The problem this site poses is one of mixed chemistry. The target is a metallophosphoesterase family protein from Lactobacillus crispatus, and the sequence shown may be only one domain of it. Enzymes of this family generally use bound metal ions to cleave phosphate esters. The surface to be covered combines exposed strands with a helical patch rich in alanine, phenylalanine and methionine. Much of it is greasy, but acidic side chains sit among the apolar ones, and the strands have backbone groups that want hydrogen-bonding partners. A binder has to satisfy all three demands at once.

Both the structures and the rankings below come from computation; no affinity was measured.

Target sequence: MITKELNTEFWVISDTHLIADSLHDEGQAFSRMQKTSQGKDLYYQEIALSAFMRMAQRKKPAAIIVTGDVTFNGERVSAEKFAQIFKPLKETKVLVLPGNHDIFDGWAREFRGKKQFYAGEISPMFWRSIFDKSYREALDEDDNSLAYSVQLNPQYLLVLADSNFYGKEET

Starting binder sequence: SRIVIVVPVESDDDAAFTTVTVRPSRDEDGDPKVEMRVRRFDANGKELSSYDVPVDNPKKGVIIDVPS

Predicted starting complex, target first:
């Protein structure tokens, strides 16, 4: 159970689309990718998430639910960076659920100079491993997806629904 | 009692991230009450805009579609 308080608040954030800074440089390949983001500056994403984390430290909601897409294109390094950015947050439970582009996306890339290279992609098992803290809060987990439920307080259950169907044996 | 909550609807401003603040409680009659407010922020964490979201029939749970 996340909290014993009957009157509580939690936050939901979605579509963070994080690409870790370590997956790109200031080269032409990444600059072209930034231009296709329709004016959104992909370079500042870690800064924005860190500012959000500091706001959460100050406001102390009982939980933050993060729904996907969490990563830009399902890069393992991006999921690791996301988990690391929220590591200092100790008084708020972070509950994560993947989106369409987080799991087996097929487009995970690293950008160097004028070239792009394959990057490690996220499997359902990797997702559950990196976000194990979220699944430790689960009352029930779905056997065929990454969906789970969490008891928020004595009166409310959170159901984190995943429309994608994966077996936990998929790697 | 239990509710189903699945993540918020976006607006068209140039926010770096969007959050939904959710406050589940009960009204004076003991019936479920859920208050929701969408908030949008720039890359520095400054709030750009916010608005309340109406919640219909919270007794059956609250479902918020997440666009893919």
């Amino acid at each position: 159970m996340i909290t014993k308080e009957l009157n509580t608040e939690f936050w939901v954030i979605s579509d963070t689309h994080l690409i870790a800074d370590s997956l790109h440089d200031e080269g032409q390949a990444f600059s072209r990718m930034q231009k296709t983001s329709q004016g959104k500056d992909l370079y500042y994403q870690e800064i924005a998430l860190s500012a959000f984390m500091r706001m959460a430290q100050r406001k102390k909601p009982a939980a933050i639910i993060v729904t996907g897409d969490v990563t830009f294109n399902g890069e393992r390094v991006s999921a690791e960076k996301f988990a690391q950015i929220f590591k200092p947050l100790k008084e708020t439970k972070v509950l994560v659920l993947p989106g369409n582009h987080d799991i087996f996306d097929g487009w995970a890339r690293e950008f160097r100079g004028k070239k792009q290279f394959y990057a490690g992609e996220i499997s359902p098992m990797f997702w559950r491993s990196i976000f194990d803290k979220s699944y430790r809060e689960a009352l029930d987990e779905d056997d065929n997806s990454l969906a789970y439920s969490v008891q928020l307080n004595p009166q409310y259950l959170l159901v984190l629904a995943d429309s994608n169907f994966y077996g936990k044996e998929e790697t | 009692s239990r509710i189903v909550i699945v993540v918020p609807v976006e607006s068209d401003d140039d926010a770096a991230f969007t959050t939904v603040t959710v406050r589940p409680s009960r009204d004076e009659d003991g019936d479920p009450k859920v208050e929701m407010r969408v908030r949008r922020f720039d890359a520095n964490g400054k709030e750009l805009s916010s608005y309340d979201v109406p919640v219909d029939n919270p007794k059956k749970g609250v479902i918020i579609d997440v666009p893919s």

In the starting model, the binder's first two strands did most of the work. R2, I3, V4 and I5 on strand 1 lay against the target's L157, Y156, V159 and F10. On strand 2, F17 and T19 met the helical patch at A48 and F52, V20 and V22 paired backbone to backbone with V12 and F10, and R23 formed a salt bridge with E9. This was the first running best.

## Design 1: positions 1, 10 and 23

Three mutations came together: S to A at position 1, E to Y at position 10 and R to L at position 23. Binder S1 only grazed the target's Q155 and Y156, loop residue E10 had no steady partner, and R23 lay against E9 in a salt bridge.

The triple mutant vs. the running best (predicted binding): advantage to the running best, which stayed in place. The variant's placement was too uncertain to read contacts from. Leucine cannot form a salt bridge with E9, which may have contributed, but the three changes were not separated.

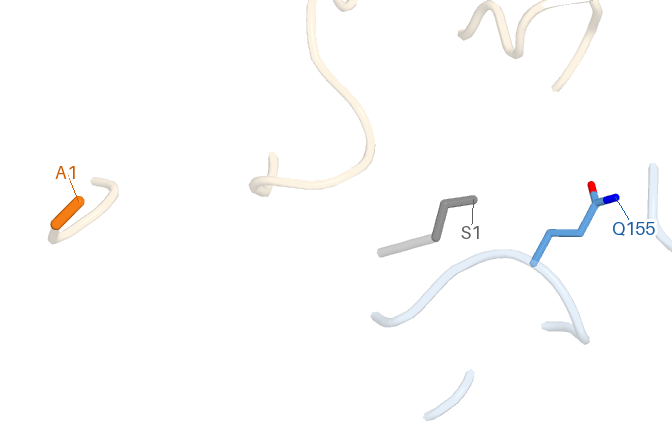
Close-up of S to A at position 1, laid onto the earlier design's pose, with target Q155; the old side chain is gray, the new one orange and the target blue. In every panel, a dashed line is a polar contact in that particular model; only those that persist from model to model count as bonds in the text.

## Design 2: position 3

The mutation was I to V at position 3, on strand 1, where the isoleucine rested on the target's Y156.

It was predicted to leave the binder's hold on the target as it was, and the running best was kept. V3 still rested on Y156. The likely reason is that valine, though slightly smaller, is just as apolar.

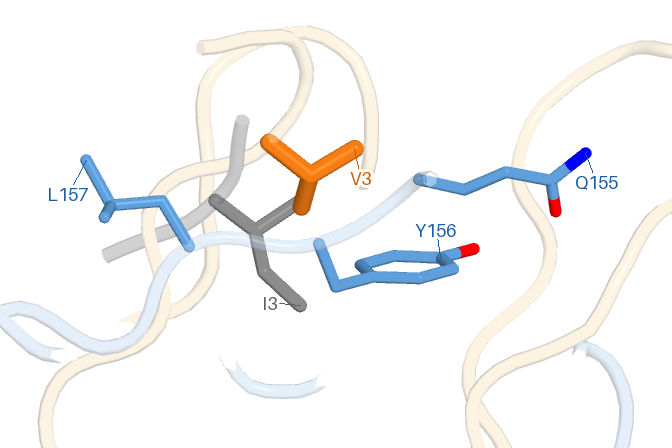
Close-up of I to V at position 3, with target Q155, Y156 and L157.

## Design 3: positions 16, 17 and 23

The mutations were A to V at position 16, F to K at position 17 and R to Q at position 23, all on strand 2. A16 brushed the target's A48, F17 sat on A48 and F52, and R23 held its salt bridge with E9.

Versus the running best, the triple mutant was predicted to bind worse, and it was dropped. Again the model gave no placement reliable enough to list new contacts. A charged lysine is a poor match for an apolar patch, and glutamine has no charge to offer E9; either could have hurt, and the design does not say which did.

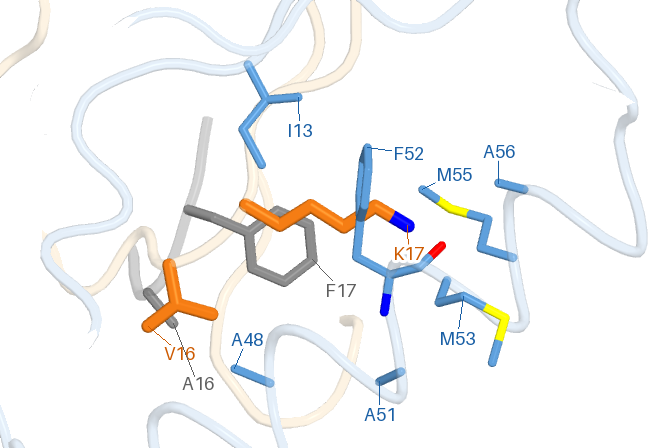
Close-up of F to K at position 17 and A to V at position 16, laid onto the earlier design's pose, with target residues including A48, A51, F52 and M55.

## Design 4: position 19

The mutation was T to L at position 19, in the middle of strand 2. The threonine lay against the target's F52.

T to L at position 19 vs. the running best (predicted binding): advantage to the variant, which became the running best. L19 touched W11 as well as F52. The pose shifted, bringing binder P24 against T8 and S68 against D15. A larger, fully apolar side chain probably suits these two aromatic neighbors better than threonine does.

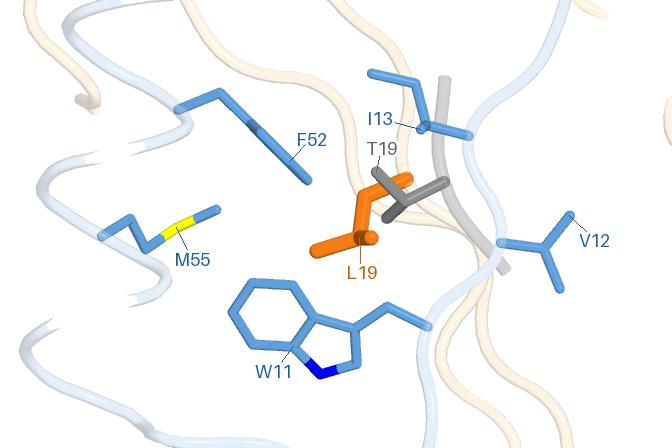
Close-up of T to L at position 19, with target W11, V12, I13, F52 and M55.

## Design 5: position 19 again

The mutation was L to I at position 19. The leucine had been resting on the target's W11 and F52.

It was predicted to leave the binder's hold tighter, so isoleucine was carried forward. I19 kept the same two partners, but the pose moved and the neighbors gained: V7 met V12, F17 reached A51 and T21 met E9. Leucine and isoleucine are equally greasy, so the difference probably lies in shape, with the branch closer to the backbone in isoleucine.

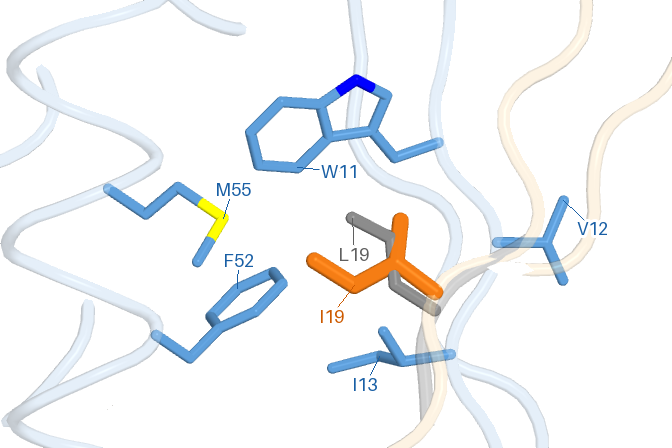
Close-up of L to I at position 19, with target W11, V12, I13, F52 and M55.

## Design 6: positions 1, 19 and 65

The mutations were S to L at position 1, I to L at position 19 and D to P at position 65. S1 skimmed the target's Q155, I19 sat on W11 and F52, and D65, in a loop, had no steady contact.

Versus the running best, the triple mutant was predicted to bind far worse, and it was not kept. L1 did gain Y156, but L19 held only W11, and P65 touched nothing. In the shifted pose, V7 lost V12 and T21 lost E9. The loosened contacts around position 19 fit the drop, though the mutations came as a set.

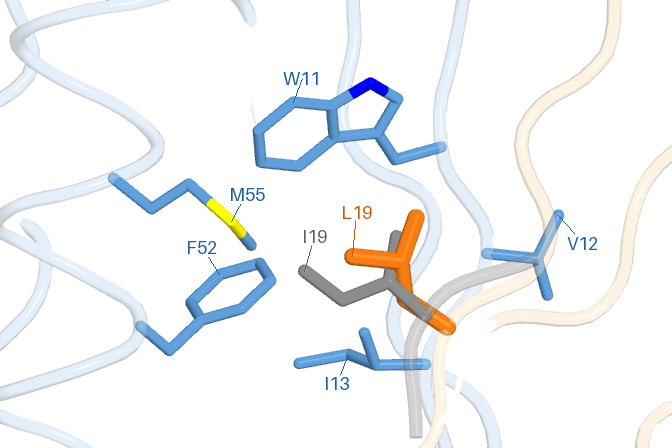
Close-up of I to L at position 19, with target W11, V12, I13, F52 and M55.

## Design 7: position 17

The mutation was F to Y at position 17, on strand 2. The phenylalanine nestled among the target's A48, A51, F52 and M55.

F to Y at position 17 vs. the running best (predicted binding): a large advantage to the running best, which stayed. Y17 kept F52 and M55 but lost both alanines. The pose shifted; I5 and T18 gained backbone pairing with V159 and V12, while V20 lost its pairing with V12, I19 lost F52 and T21 lost E9. Tyrosine's added hydroxyl is polar, and probably unwelcome in so apolar a patch.

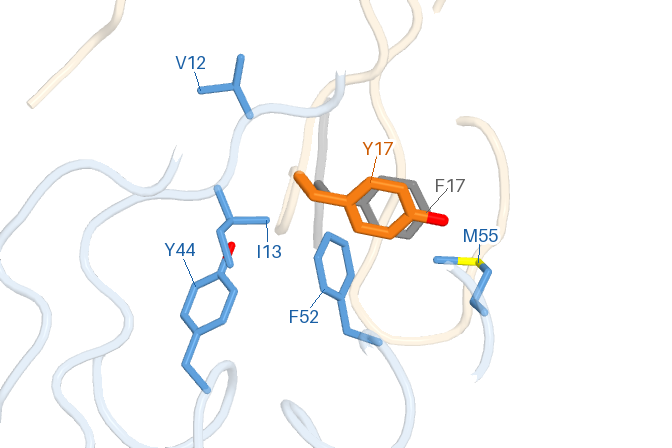
Close-up of F to Y at position 17, the old binder laid onto the new pose, with target V12, I13, Y44, F52 and M55.

## Design 8: position 1

The mutation was S to M at position 1, the start of strand 1. The serine touched the target's Q155 only lightly.

It was predicted to leave the binder's hold as it was, and the running best was retained. M1 lay on Y156 and paired through its backbone with L157, while V7 lost its contact with V12. The gain at one end may have been offset by the loss at the other.

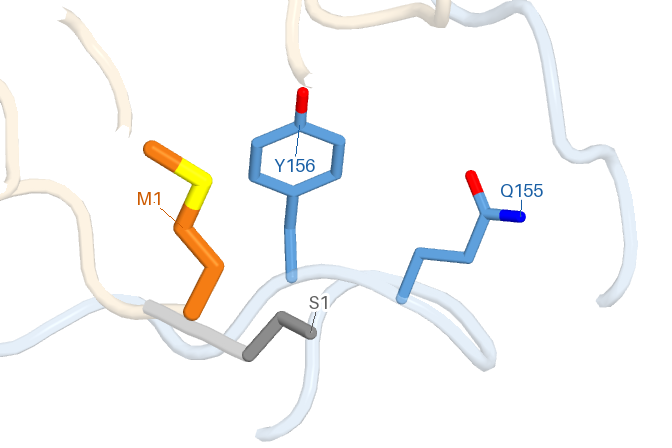
Close-up of S to M at position 1, with target Q155 and Y156.

## Design 9: position 66

The mutation was V to I at position 66, in the loop near the binder's end, where the valine had no steady contact.

Versus the running best, it was predicted to bind equally well, so nothing was carried forward. I66 reached the target's V12, but in the shifted pose V7 no longer did. One apolar contact seems to have replaced another.

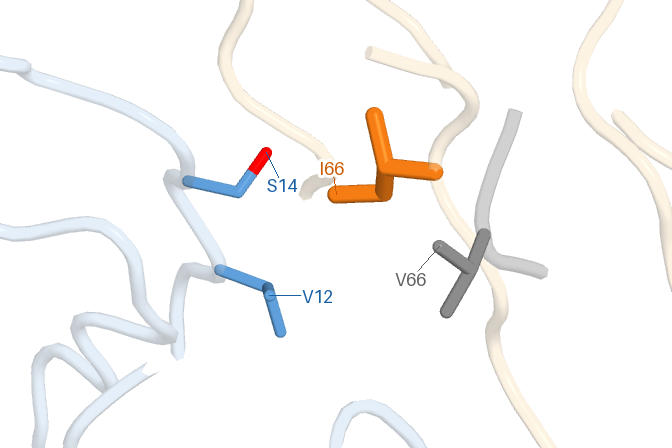
Close-up of V to I at position 66, the old binder laid onto the new pose, with target V12 and S14.

## Design 10: position 19, an aromatic

The mutation was I to F at position 19, where the isoleucine rested on the target's W11 and F52.

I to F at position 19 vs. the running best (predicted binding): a large advantage to the running best, which remained. F19 touched W11, I13, F52 and M55, a wider set than before, while the pose shifted and V7 lost V12. The contacts do not account for so large a drop; phenylalanine's bulk may simply be too much here.

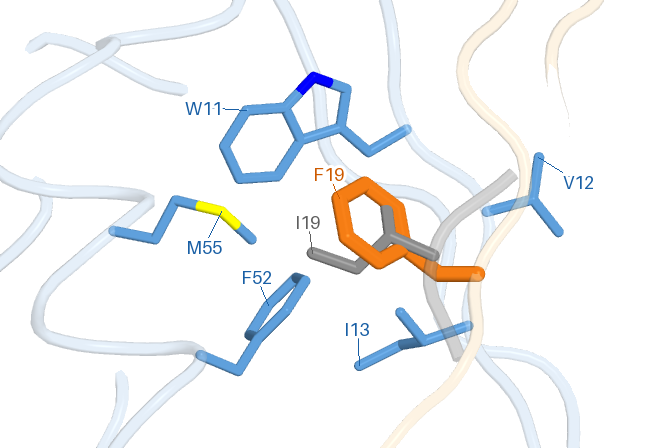
Close-up of I to F at position 19, with target W11, V12, I13, F52 and M55.

## Design 11: positions 7, 9 and 24

The mutations were V to K at position 7, V to P at position 9 and P to L at position 24. V7 lay against the target's V12, V9 brushed S14, and P24, on strand 2, sat on T8, F10 and Y156.

The set was predicted to leave the binder's hold tighter, and all three mutations were carried forward. L24 paired through its backbone with T8 and rested on T8 and Y156. K7 only skimmed T67 and G68, and P9 had no steady partner. In the shifted pose S1 gained Y156 and backbone pairing with L157, and I3 gained F10; S25 lost its backbone hydrogen bond to Y156, and R26 lost Q155. Leucine's backbone can hydrogen bond more fully than proline's, which may have helped, but no single mutation can claim the credit.

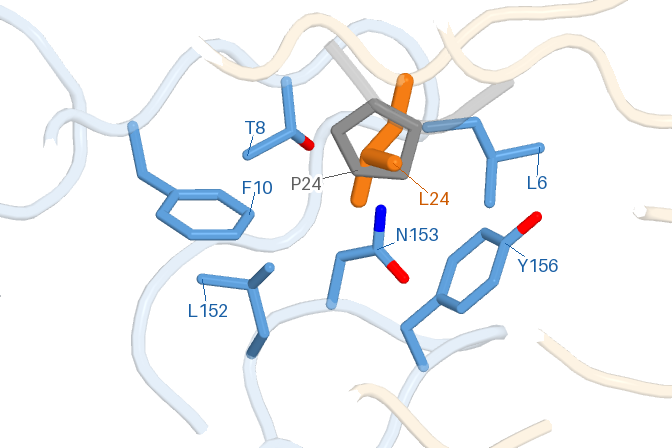
Close-up of P to L at position 24, with target residues including T8, F10, L152 and Y156.

## Design 12: positions 5, 10 and 45

The mutations were I to T at position 5, E to D at position 10 and G to N at position 45. I5 was buried against the target's F10, V12, I65 and L160, and paired through its backbone with V159 and A161. E10 sat near D15, a like charge, and G45 brushed A51 and M55.

Versus the running best, the triple mutant was predicted to bind worse, and it was set aside. N45's side chain hydrogen bonded to the backbone of A51, but T5 and D10 had no steady contacts, and in the shifted pose S1 and R2 lost theirs with Y156 and L157. Threonine is more polar than isoleucine and probably suits that greasy setting less, though its share of the loss was not isolated.

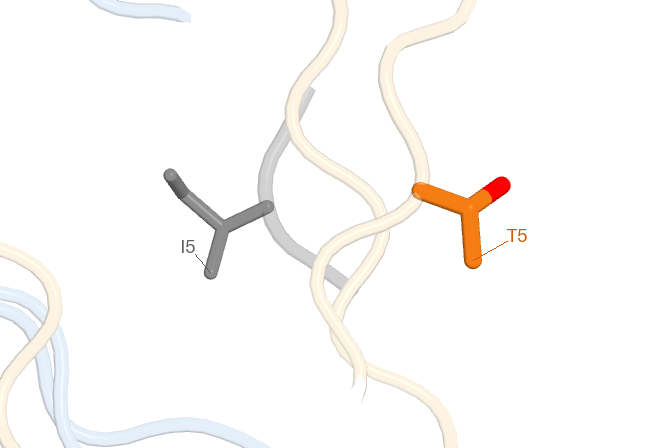
Close-up of I to T at position 5, the old binder laid onto the new pose, with no target residue near enough to draw.

## Design 13: positions 1, 17 and 19

The mutations were S to M at position 1, F to Y at position 17 and I to L at position 19. S1 rested on the target's Y156 and paired through its backbone with Q155 and L157; F17 sat among A48, A51, F52 and M55; I19 touched W11, I13 and F52.

The triple mutant vs. the running best (predicted binding): advantage to the running best, which was kept. M1 and L19 preserved their partners, but Y17 held only F52. A16 gained a backbone hydrogen bond to the target's K40, while T21 lost E9 and F41 lost M55. Tyrosine's polar hydroxyl may again have been a poor fit, but the design does not isolate it.

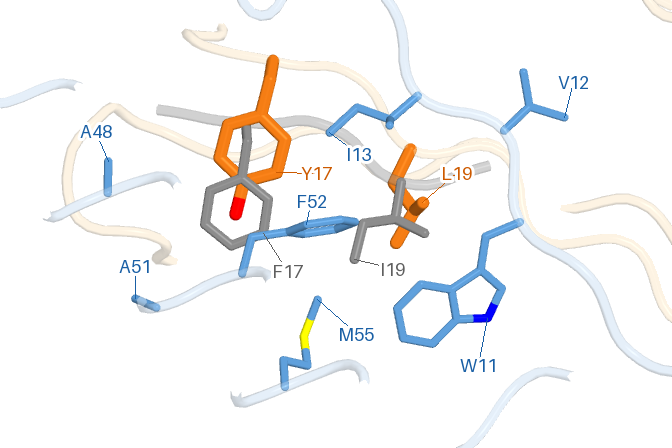
Close-up of I to L at position 19 and F to Y at position 17, with target residues including W11, A48, A51, F52 and M55.

## Design 14: positions 1, 19 and 60

The mutations were S to M at position 1, I to L at position 19 and K to E at position 60. S1 and I19 had the contacts just described, and K60, in a loop, had none.

The set was predicted to leave the binder's hold looser, so the running best stood. M1 matched S1, and E60 touched nothing. L19 lost I13, F17 lost A51 and T21 lost E9. The visible losses clustered around position 19, which suggests that the leucine mattered, without proving it.

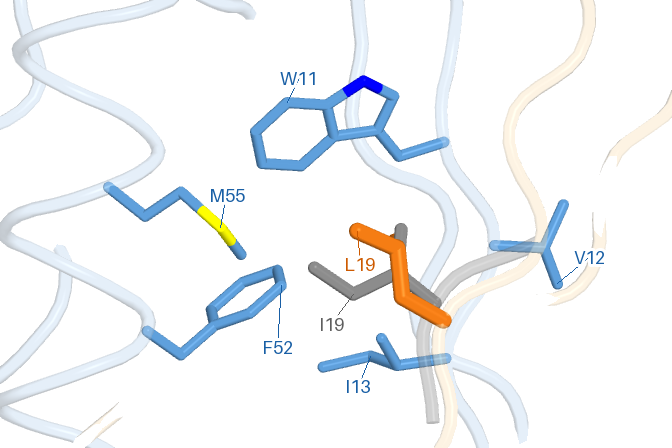
Close-up of I to L at position 19, with target W11, V12, I13, F52 and M55.

## Design 15: position 19 alone

The mutation was I to L at position 19, this time by itself. The isoleucine touched the target's W11, I13 and F52.

Versus the running best, it was predicted to bind worse, and isoleucine stayed. L19 kept W11 and F52 but lost I13, and T21 lost E9. With polarity unchanged, side-chain shape is the likely cause.

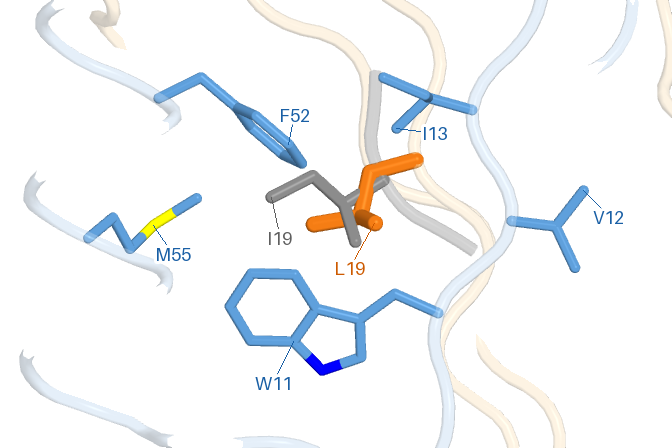
Close-up of I to L at position 19 as a single mutation, with target W11, V12, I13, F52 and M55.

## Design 16: positions 1, 19 and 63

The mutations were S to M at position 1, I to L at position 19 and I to T at position 63. S1 held Y156 and its backbone pairing, I19 touched W11, I13 and F52, and loop residue I63 had no steady contact.

The triple mutant vs. the running best (predicted binding): advantage to the running best, which was retained. M1 kept the contacts of S1, T63 had none, and L19 held only W11. V4 gained V159, but F17 lost A51 and T21 lost E9. The leucine's weaker grip is the likeliest cause, given the single mutant before it.

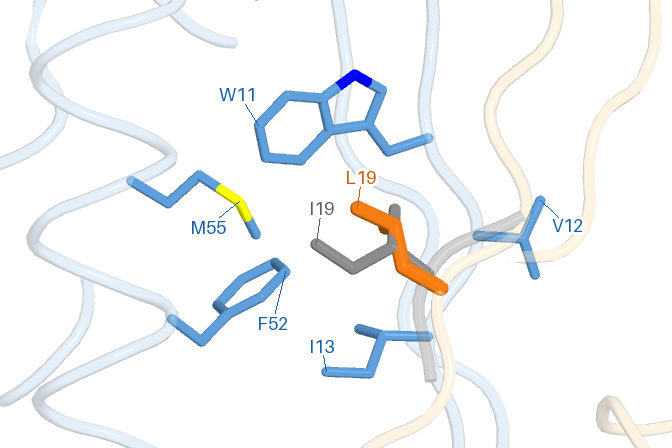
Close-up of I to L at position 19, with target W11, V12, I13, F52 and M55.

## Design 17: position 3, a proline

The mutation was I to P at position 3. The isoleucine lay on the target's F10, Y156 and L158 and paired through its backbone with L157 and V159.

It was predicted to leave the binder's hold as it was, and the running best was not replaced. P3 had no steady contact, and S1 and R2 lost theirs. In the shifted pose V6 met V12, and I64 paired through its backbone with L157. These new contacts may have compensated, but they do not fully explain a tie after such losses.

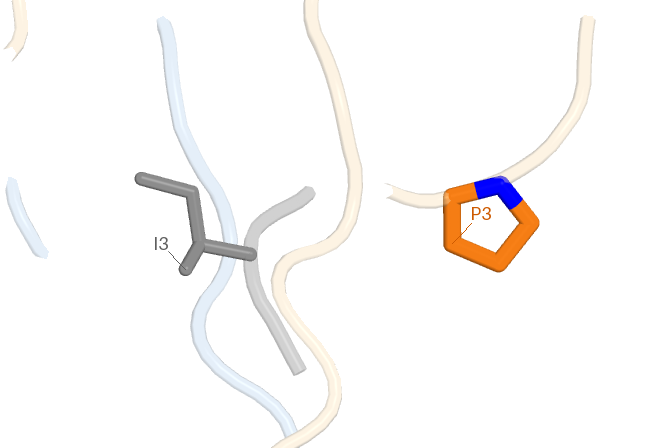
Close-up of I to P at position 3, the old binder laid onto the new pose, with no target residue near enough to draw.

## Design 18: positions 3, 32 and 62

The mutations were I to E at position 3, P to F at position 32 and V to R at position 62. I3 had the contacts just described, P32 grazed the target's Q155 and Y156, and V62 had no steady partner.

Versus the running best, the triple mutant was predicted to bind worse, and it was rejected. F32 settled on Y156, but E3 only skimmed E169, R62 touched nothing, and S1 and R2 lost their contacts as the pose shifted. Glutamate trades an apolar side chain for a charge, here near a like charge, which may have hurt; the set leaves its share open.

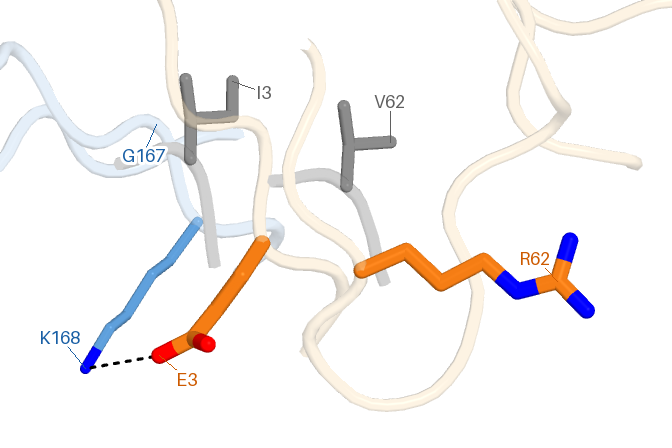
Close-up of I to E at position 3 and V to R at position 62, the old binder laid onto the new pose, with target G167 and K168.

## Design 19: position 17, an aliphatic

The mutation was F to L at position 17. The phenylalanine sat among the target's A48, A51, F52 and M55.

F to L at position 17 vs. the running best (predicted binding): advantage to the running best, which held its place. L17 touched I13 and F52 but lost A48, A51 and M55, while P8 gained T67. Leucine is apolar too, so the likely shortfall is the size and flat aromatic face of phenylalanine.

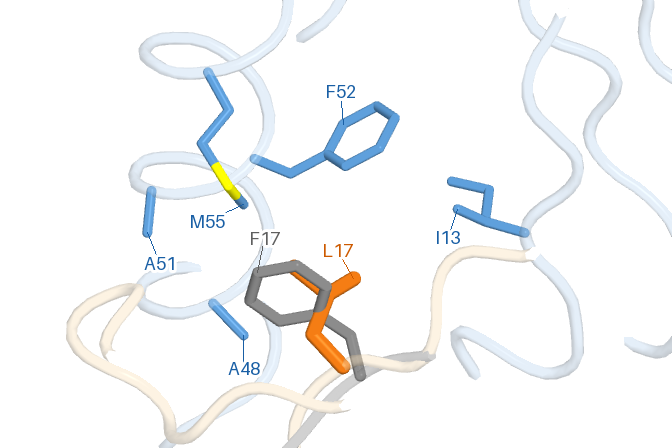
Close-up of F to L at position 17, with target I13, A48, A51, F52 and M55.

## The overall best

The overall best was the variant from design 11, which carried I19 from design 5 together with K7, P9 and L24. It was predicted to bind far better than the starting binder, with a confidently modelled interface.

Final binder sequence: SRIVIVKPPESDDDAAFTIVTVRLSRDEDGDPKVEMRVRRFDANGKELSSYDVPVDNPKKGVIIDVPS

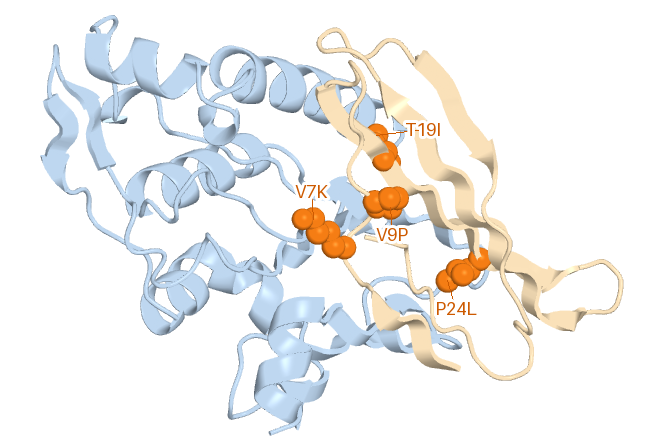
The whole final complex, target pale blue and binder pale orange, with the side chains that differ from the start shown as orange spheres.

## What this target wants from a binder

The predictions favor an apolar strand 2 facing the target's helical patch. Position 19 carried the clearest lesson: isoleucine, against W11, I13 and F52, was preferred to leucine and phenylalanine in single swaps, and leucine had already outdone threonine. Greasiness is needed but not sufficient; shape seems to count as well. Position 17 wants phenylalanine among A48, A51, F52 and M55. Tyrosine and leucine each fell short alone, and lysine did so in a set.

Strand 1 offers apolar contact and backbone pairing along the stretch from Q155 to A161. Position 3 was forgiving, since valine tied in the starting design and proline in the later one, while glutamate appeared only in a losing set. Position 1 accepted serine or methionine. Isoleucine at position 5 looks worth keeping, though threonine was tested only in company.

Near E9, the predictions favor keeping arginine at position 23: both sets that removed its positive charge ranked worse, although neither isolated it. Leucine at position 24 came with lysine at 7 and proline at 9, so those three are best treated as a package. What to avoid is polar or charged side chains against the helical patch, and the assumption that more contacts mean a better binder: phenylalanine at position 19 touched more of the target and was still predicted to bind far worse.